A surface of β-strands and loops, rich in glutamate and other polar side chains, offers a binder an awkward trade: groups that are comfortable in water must be given equally good partners, and the nonpolar patches among them are scattered. That is the problem a nanobody (VHH) faces at this site on a bacterial FAS1-like dehydratase domain-containing protein. The structures and binding effects described here are all predicted, and none is measured.

The target sequence is: MTTDYQEEERQVMANLDYDRSVVGVEVEVGHHEVTKEKIIEYAEALGETNPLYLDEEFAKGTPYGGIIAPPLFYNMFSLASGLDPKVNFGTTGFDAGQHAEFFEPVRPGDTIYATSEISSVYAKTGRTGTMVFTVRRTSYRNQNGELTTVVERRNVRRDIRK

The starting nanobody is: EVQLQASGGGFVQPGGSLRLSCAASGATISARIVGWFRQAPGKEREFVSAIPAFEGGRHYYADSVKGRFTISRDNSKNTVYLQMNSLRAEDTATYYCAWIRDVKRPEEADYWGQGTQVTVSS

Numbering runs sequentially along each chain, without an antibody scheme. In the starting model, the binder's CDR1 lies against target E26, V27 and G145, and its CDR2 against target E28 and Y113. Framework Y60 meets target N144, while CDR3 follows the target from R141 to L147 and reaches its F103 and E104. This design is the current lead until another outranks it.

The first step, A109→V in CDR3, ranks about the same. Neither side chain keeps a contact with the target. Binder D110 now sits near the like-charged target E26, with no evident net cost, and the alanine stays.

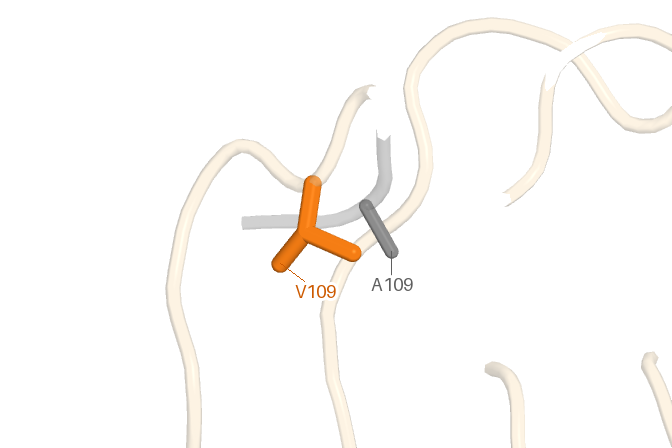
A109→V, with no target residue near enough to draw; close-ups show the old side chain in gray, the new one in orange and target residues in blue. Dashes in these pictures mark polar contacts in a single prediction; a bond that most other predictions lack is treated as absent in the text.

R32→K/F54→R/V103→S changes all three CDRs and ranks far worse. In the current lead, R32 forms a salt bridge with target E26 and a hydrogen bond to the G24 backbone, F54 rests on target E28 and Y113, and V103 lies against target G145 and E146. The variant cannot be placed reliably. Making two nonpolar contact residues polar may be the trouble, but no substitution can be singled out.

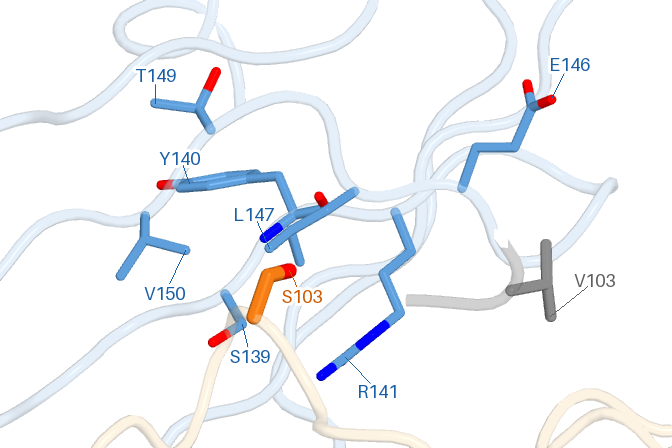
V103→S, laid onto the earlier design's pose, with target residues including R141, E146 and L147.

With I29→L in CDR1, the ranking is essentially unchanged. Neither isomer engages the target consistently, so moving the side-chain branch has little to act on at the interface. The current lead is kept.

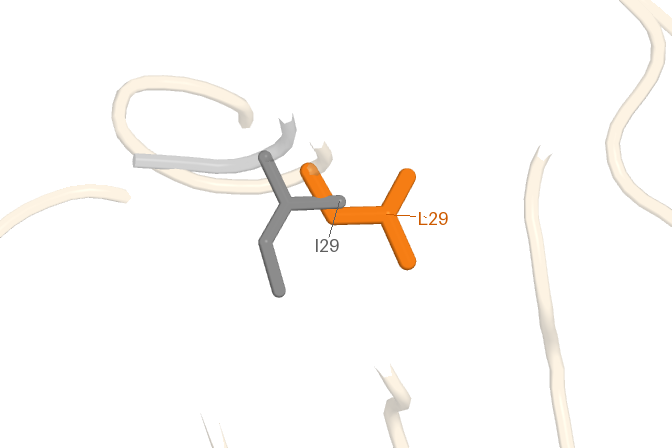
I29→L, with no target residue close enough to show.

F54→M/G57→R/V103→I is inferior by the score. Methionine covers target E28 and Y113 as phenylalanine did, and isoleucine retains valine's packing and its main-chain hydrogen bond with target G145. R57 lies against target Y113 and Q143, where glycine only grazed Q143. These contacts do not explain the decline, and the set is dropped.

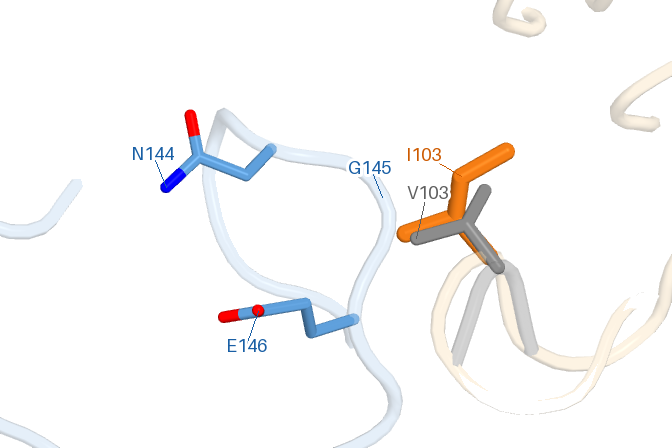
V103→I beside target N144, G145 and E146.

Next comes E55→I/R101→Y/R105→F, expected to be a far weaker binder. Beforehand, E55 brushes target Y113, the R101 backbone hydrogen-bonds to target R141, and R105 leans on target F103. Afterwards there is no dependable binding arrangement to inspect. Exchanging three charged residues for largely nonpolar ones is a drastic change, and their shares in the result cannot be separated.

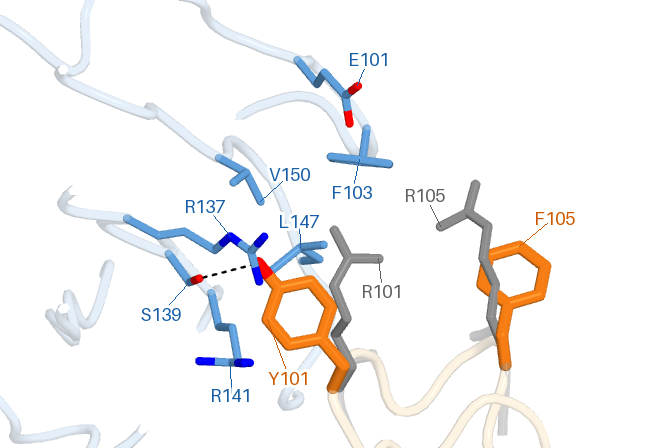
R101→Y/R105→F, with target residues including F103, R137 and R141.

D102→G, alone in CDR3, ranks far worse. The aspartate sits against target E146 and L147 and hydrogen-bonds to the L147 backbone, whereas the glycine variant finds no convincing placement. A carboxylate is a good acceptor for a backbone NH, so glycine probably removes an anchor, and it may loosen the loop as well.

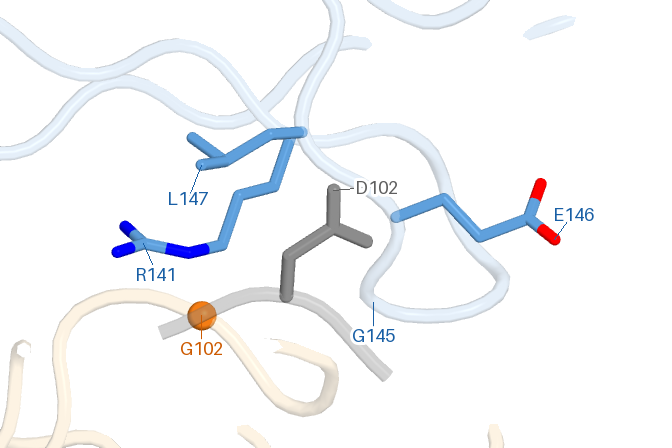
D102→G with target R141, G145, E146 and L147.

The substitution K104→H is far inferior by the score. Binder K104 lies against target E104 and forms a salt bridge with it; with histidine, the model of the complex becomes uncertain. Histidine is shorter and mostly uncharged at neutral pH, so it plausibly lacks both the reach and the charge for this acidic patch.

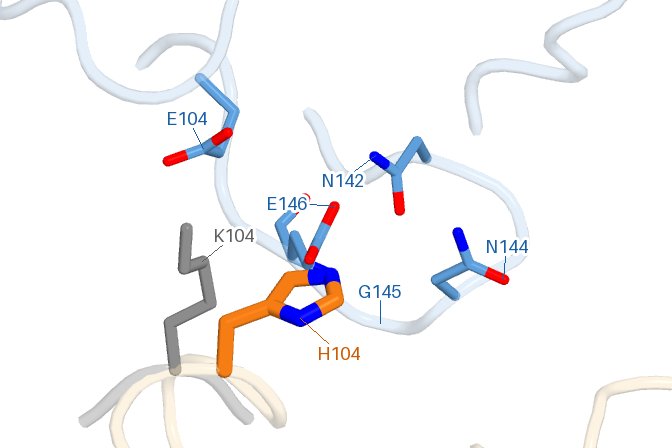
K104→H, superposed on the earlier design's pose, near target E104, N142 and E146.

E55→P in CDR2 ranks better and becomes the current lead. The glutamate only skimmed target Y113, and proline has no lasting contact, so the benefit seems indirect. Proline may restrain the loop next to binder F54, or shedding a negative charge may help against an acidic surface.

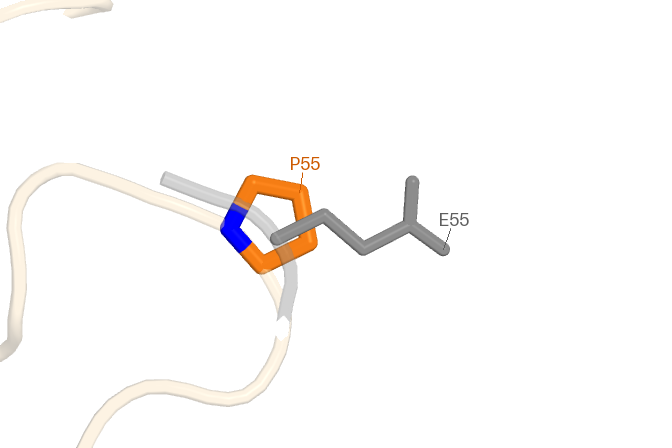
E55→P, with no target residue within drawing distance.

On that background, D102→I ranks far worse. Aspartate's hydrogen bond to the target L147 backbone is impossible for an isoleucine side chain, and the variant yields no trustworthy pose. Nonpolar bulk apparently cannot stand in for that polar group, even beside a leucine.

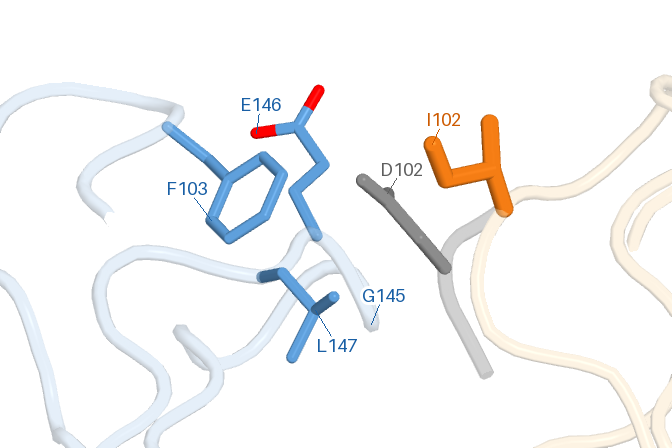
D102→I, laid onto the earlier design's pose, with target F103, G145, E146 and L147.

I29→F/S30→R/A53→P is superior by the score, and all three substitutions are carried forward. None of these positions holds a contact with the target before or after. Their neighbours change, however: binder R32 gains a salt bridge with target E117, and F54 trades target E28 for Q143. This suggests an adjustment of CDR1 and CDR2, for which the credit belongs to the set.

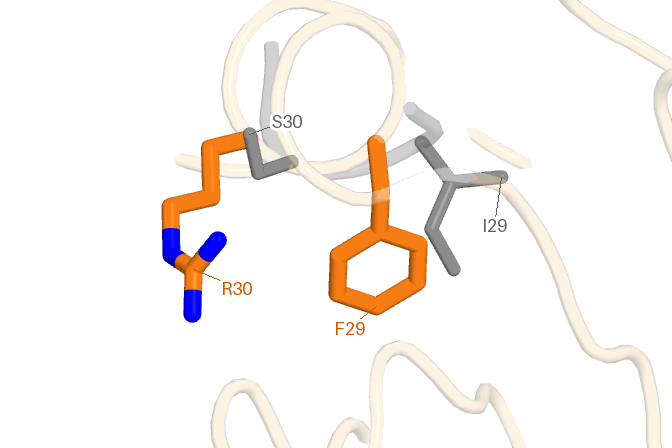
I29→F/S30→R, with no target residue near enough to appear.

R30→P/I33→L/R105→I ranks far worse than this new lead. Position 30 stays out of contact, and L33 covers target G145 as I33 did, but I105 gives up arginine's contact with target F103. Elsewhere, binder R32 and D102 lose their hydrogen bonds to the target backbone at G24 and L147, respectively, and F54 leaves target Q143. The disturbance spans all three CDRs and cannot be assigned to one substitution.

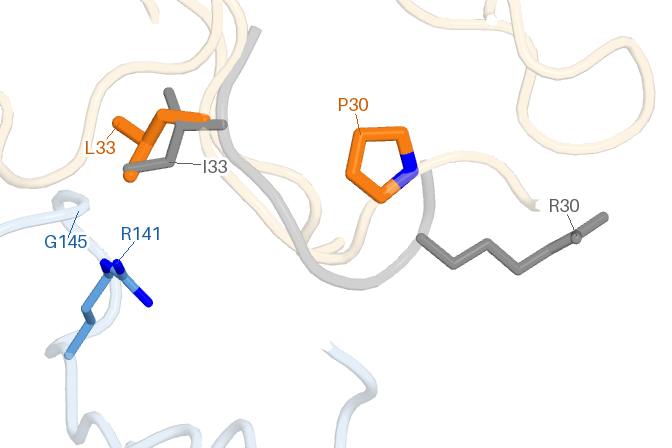
R30→P/I33→L with target R141 and G145.

D102→L is expected to bind far more weakly. Leucine still touches target L147, but the hydrogen bond is gone. The adjacent binder V103 loses both its packing and its main-chain hydrogen bond with target G145, and F54 loses target Q143. A new salt bridge from binder K104 to target E146 does not compensate. Leucine's bulk may push the CDR3 backbone out of register.

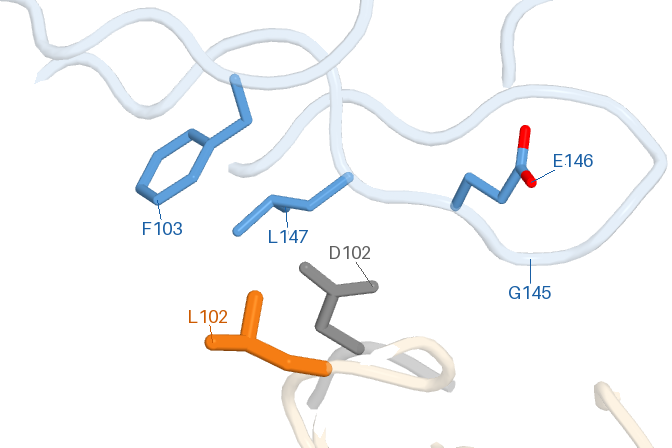
D102→L among target F103, G145, E146 and L147.

D102→G is then tried on the current lead, and it ranks worse. Glycine makes only glancing contact with target G145 and L147 and lacks aspartate's hydrogen bond. Again binder K104 gains a salt bridge with target E146, and F54 loses target Q143. Here V103 keeps its bond to target G145, which may be why the penalty is smaller than for leucine. Aspartate stays.

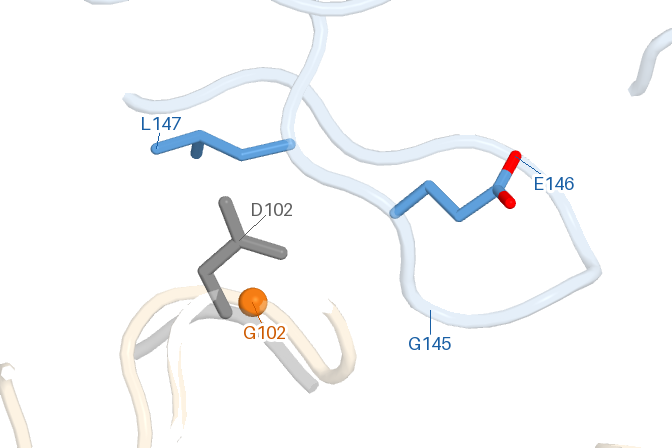
D102→G next to target G145, E146 and L147.

The combination R30→H/R101→H/R105→I is inferior by the score. In the current lead, R101 forms a salt bridge with target E117 and a hydrogen bond to S139, although it lies near the positive target R137 and R141. Histidine keeps only the hydrogen bond from its own backbone to R141. I105 loses target F103, and position 30 remains uninvolved. Either CDR3 loss could account for the drop.

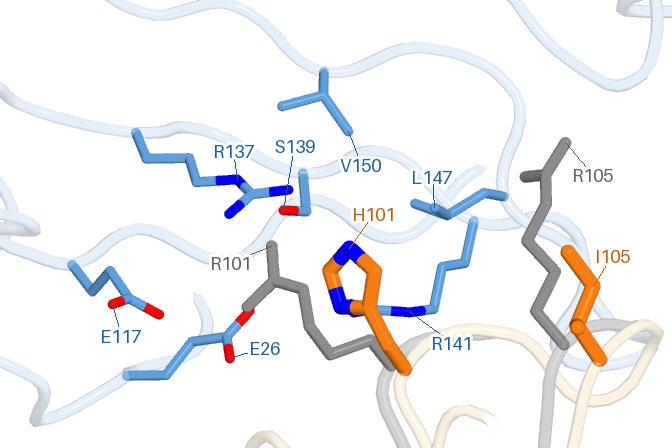
R101→H/R105→I, with target residues including E117, R137, S139 and R141.

A31→I in CDR1 is expected to be a stronger binder and becomes the current lead. Isoleucine meets the same target residues as alanine, E26 and V27, presumably covering their nonpolar parts more fully. Binder P52 now rests on target N144, the R58 backbone hydrogen-bonds to that residue, and K104 forms a salt bridge with target E146. The gain comes despite R32 losing its links to target G24 and E117.

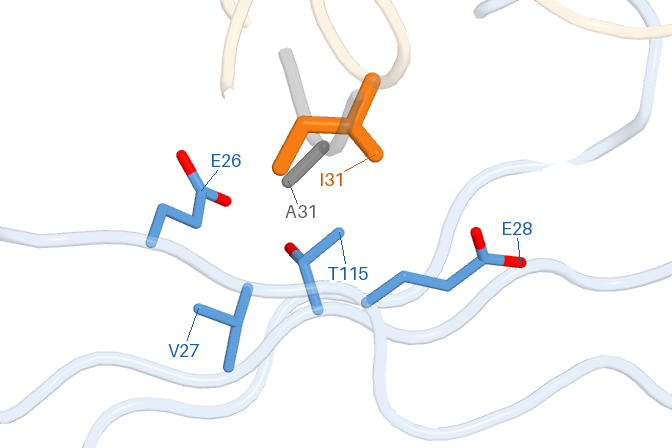
A31→I with target E26, V27, E28 and T115.

F54→Y leaves the ranking about where it was. Phenylalanine contacts target Y113, R141, Q143 and G145, while tyrosine retains Y113 and Q143. The aromatic ring seems adequate in either form, with no evident benefit from the hydroxyl, and F54 is kept.

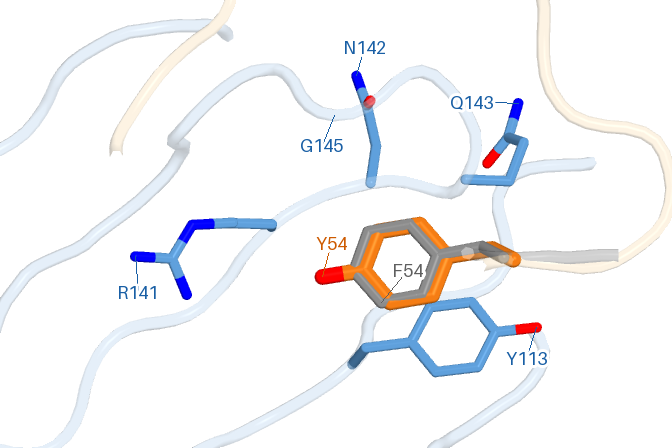
F54→Y with target Y113, R141, N142, Q143 and G145.

T28→L in CDR1 comes out roughly level with the current lead. Both side chains only brush target E26. Binder I31 picks up target T115 and R101 forms a salt bridge with target E26, while P52, F54 and Y60 lose packing against target G145, R141 and N144, respectively. These shifts may cancel, and threonine remains.

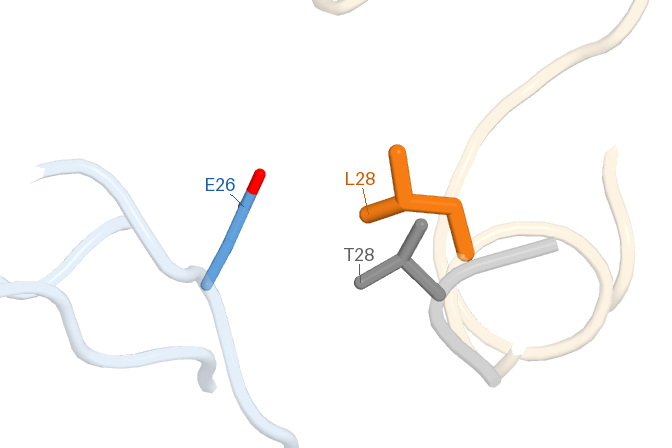
T28→L beside target E26.

R105→L ranks worse and is not kept. Arginine lies against target F103, whereas leucine holds no contact. Arginine's long chain and flat guanidinium group can both pack against an aromatic ring, and leucine may simply fall short. Isoleucine loses the same contact in the earlier combinations, which fits that reading.

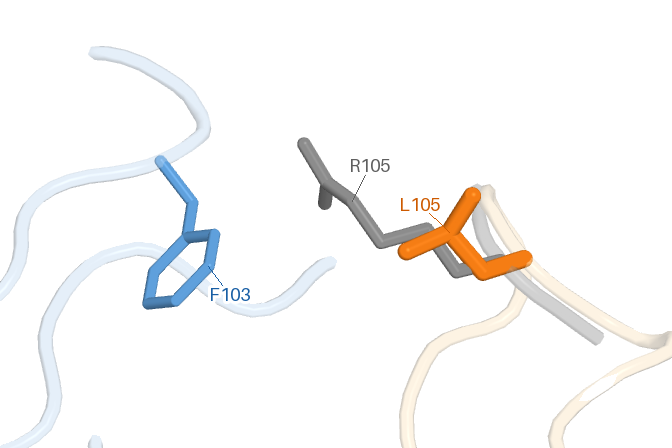
R105→L beside target F103.

The best design overall carries I29→F/S30→R/A31→I/A53→P/E55→P. It ranks far better than the start, and its interface is predicted with confidence.

Its sequence is: EVQLQASGGGFVQPGGSLRLSCAASGATFRIRIVGWFRQAPGKEREFVSAIPPFPGGRHYYADSVKGRFTISRDNSKNTVYLQMNSLRAEDTATYYCAWIRDVKRPEEADYWGQGTQVTVSS

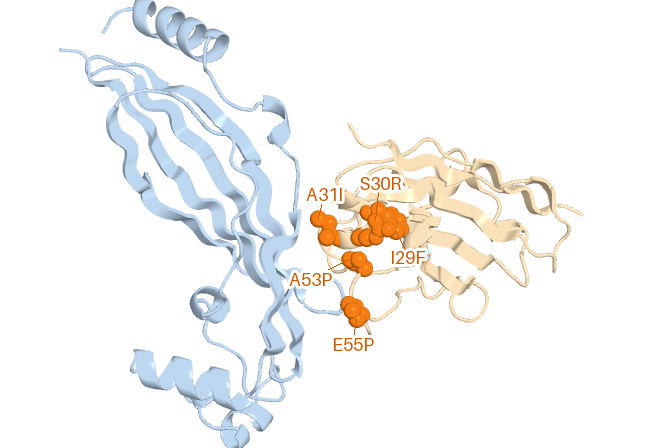
The whole final complex, with the target in pale blue, the binder in pale orange and the side chains that differ from the start as orange spheres.

For this target, the predictions favor a binder that hydrogen-bonds to the exposed backbone from N144 to L147. Binder Y60 takes N144, V103 pairs main chain to main chain with G145, and D102 takes L147. Aspartate at 102 is the best-supported preference, since glycine, isoleucine and leucine each rank worse or far worse. Beside it, the predictions favor long, positive side chains: lysine at 104 for target E104 and E146, and arginine at 105 against target F103. R101 is also worth retaining, though it is changed only in combinations.

Around that core, the favored binder has isoleucine at 31 against target E26 and V27, and an aromatic ring at 54 against target Y113 and Q143. It keeps R32 paired with target E26 and I33 over target G145, although neither is tested alone. The room for predicted improvement lies in CDR1 and CDR2, including positions that make no contact, such as proline at 55 and the F29, R30 and P53 set. What the predictions disfavor is trading the charged contact residues of CDR3 for nonpolar or neutral ones, even where the neighbouring target residue is hydrophobic.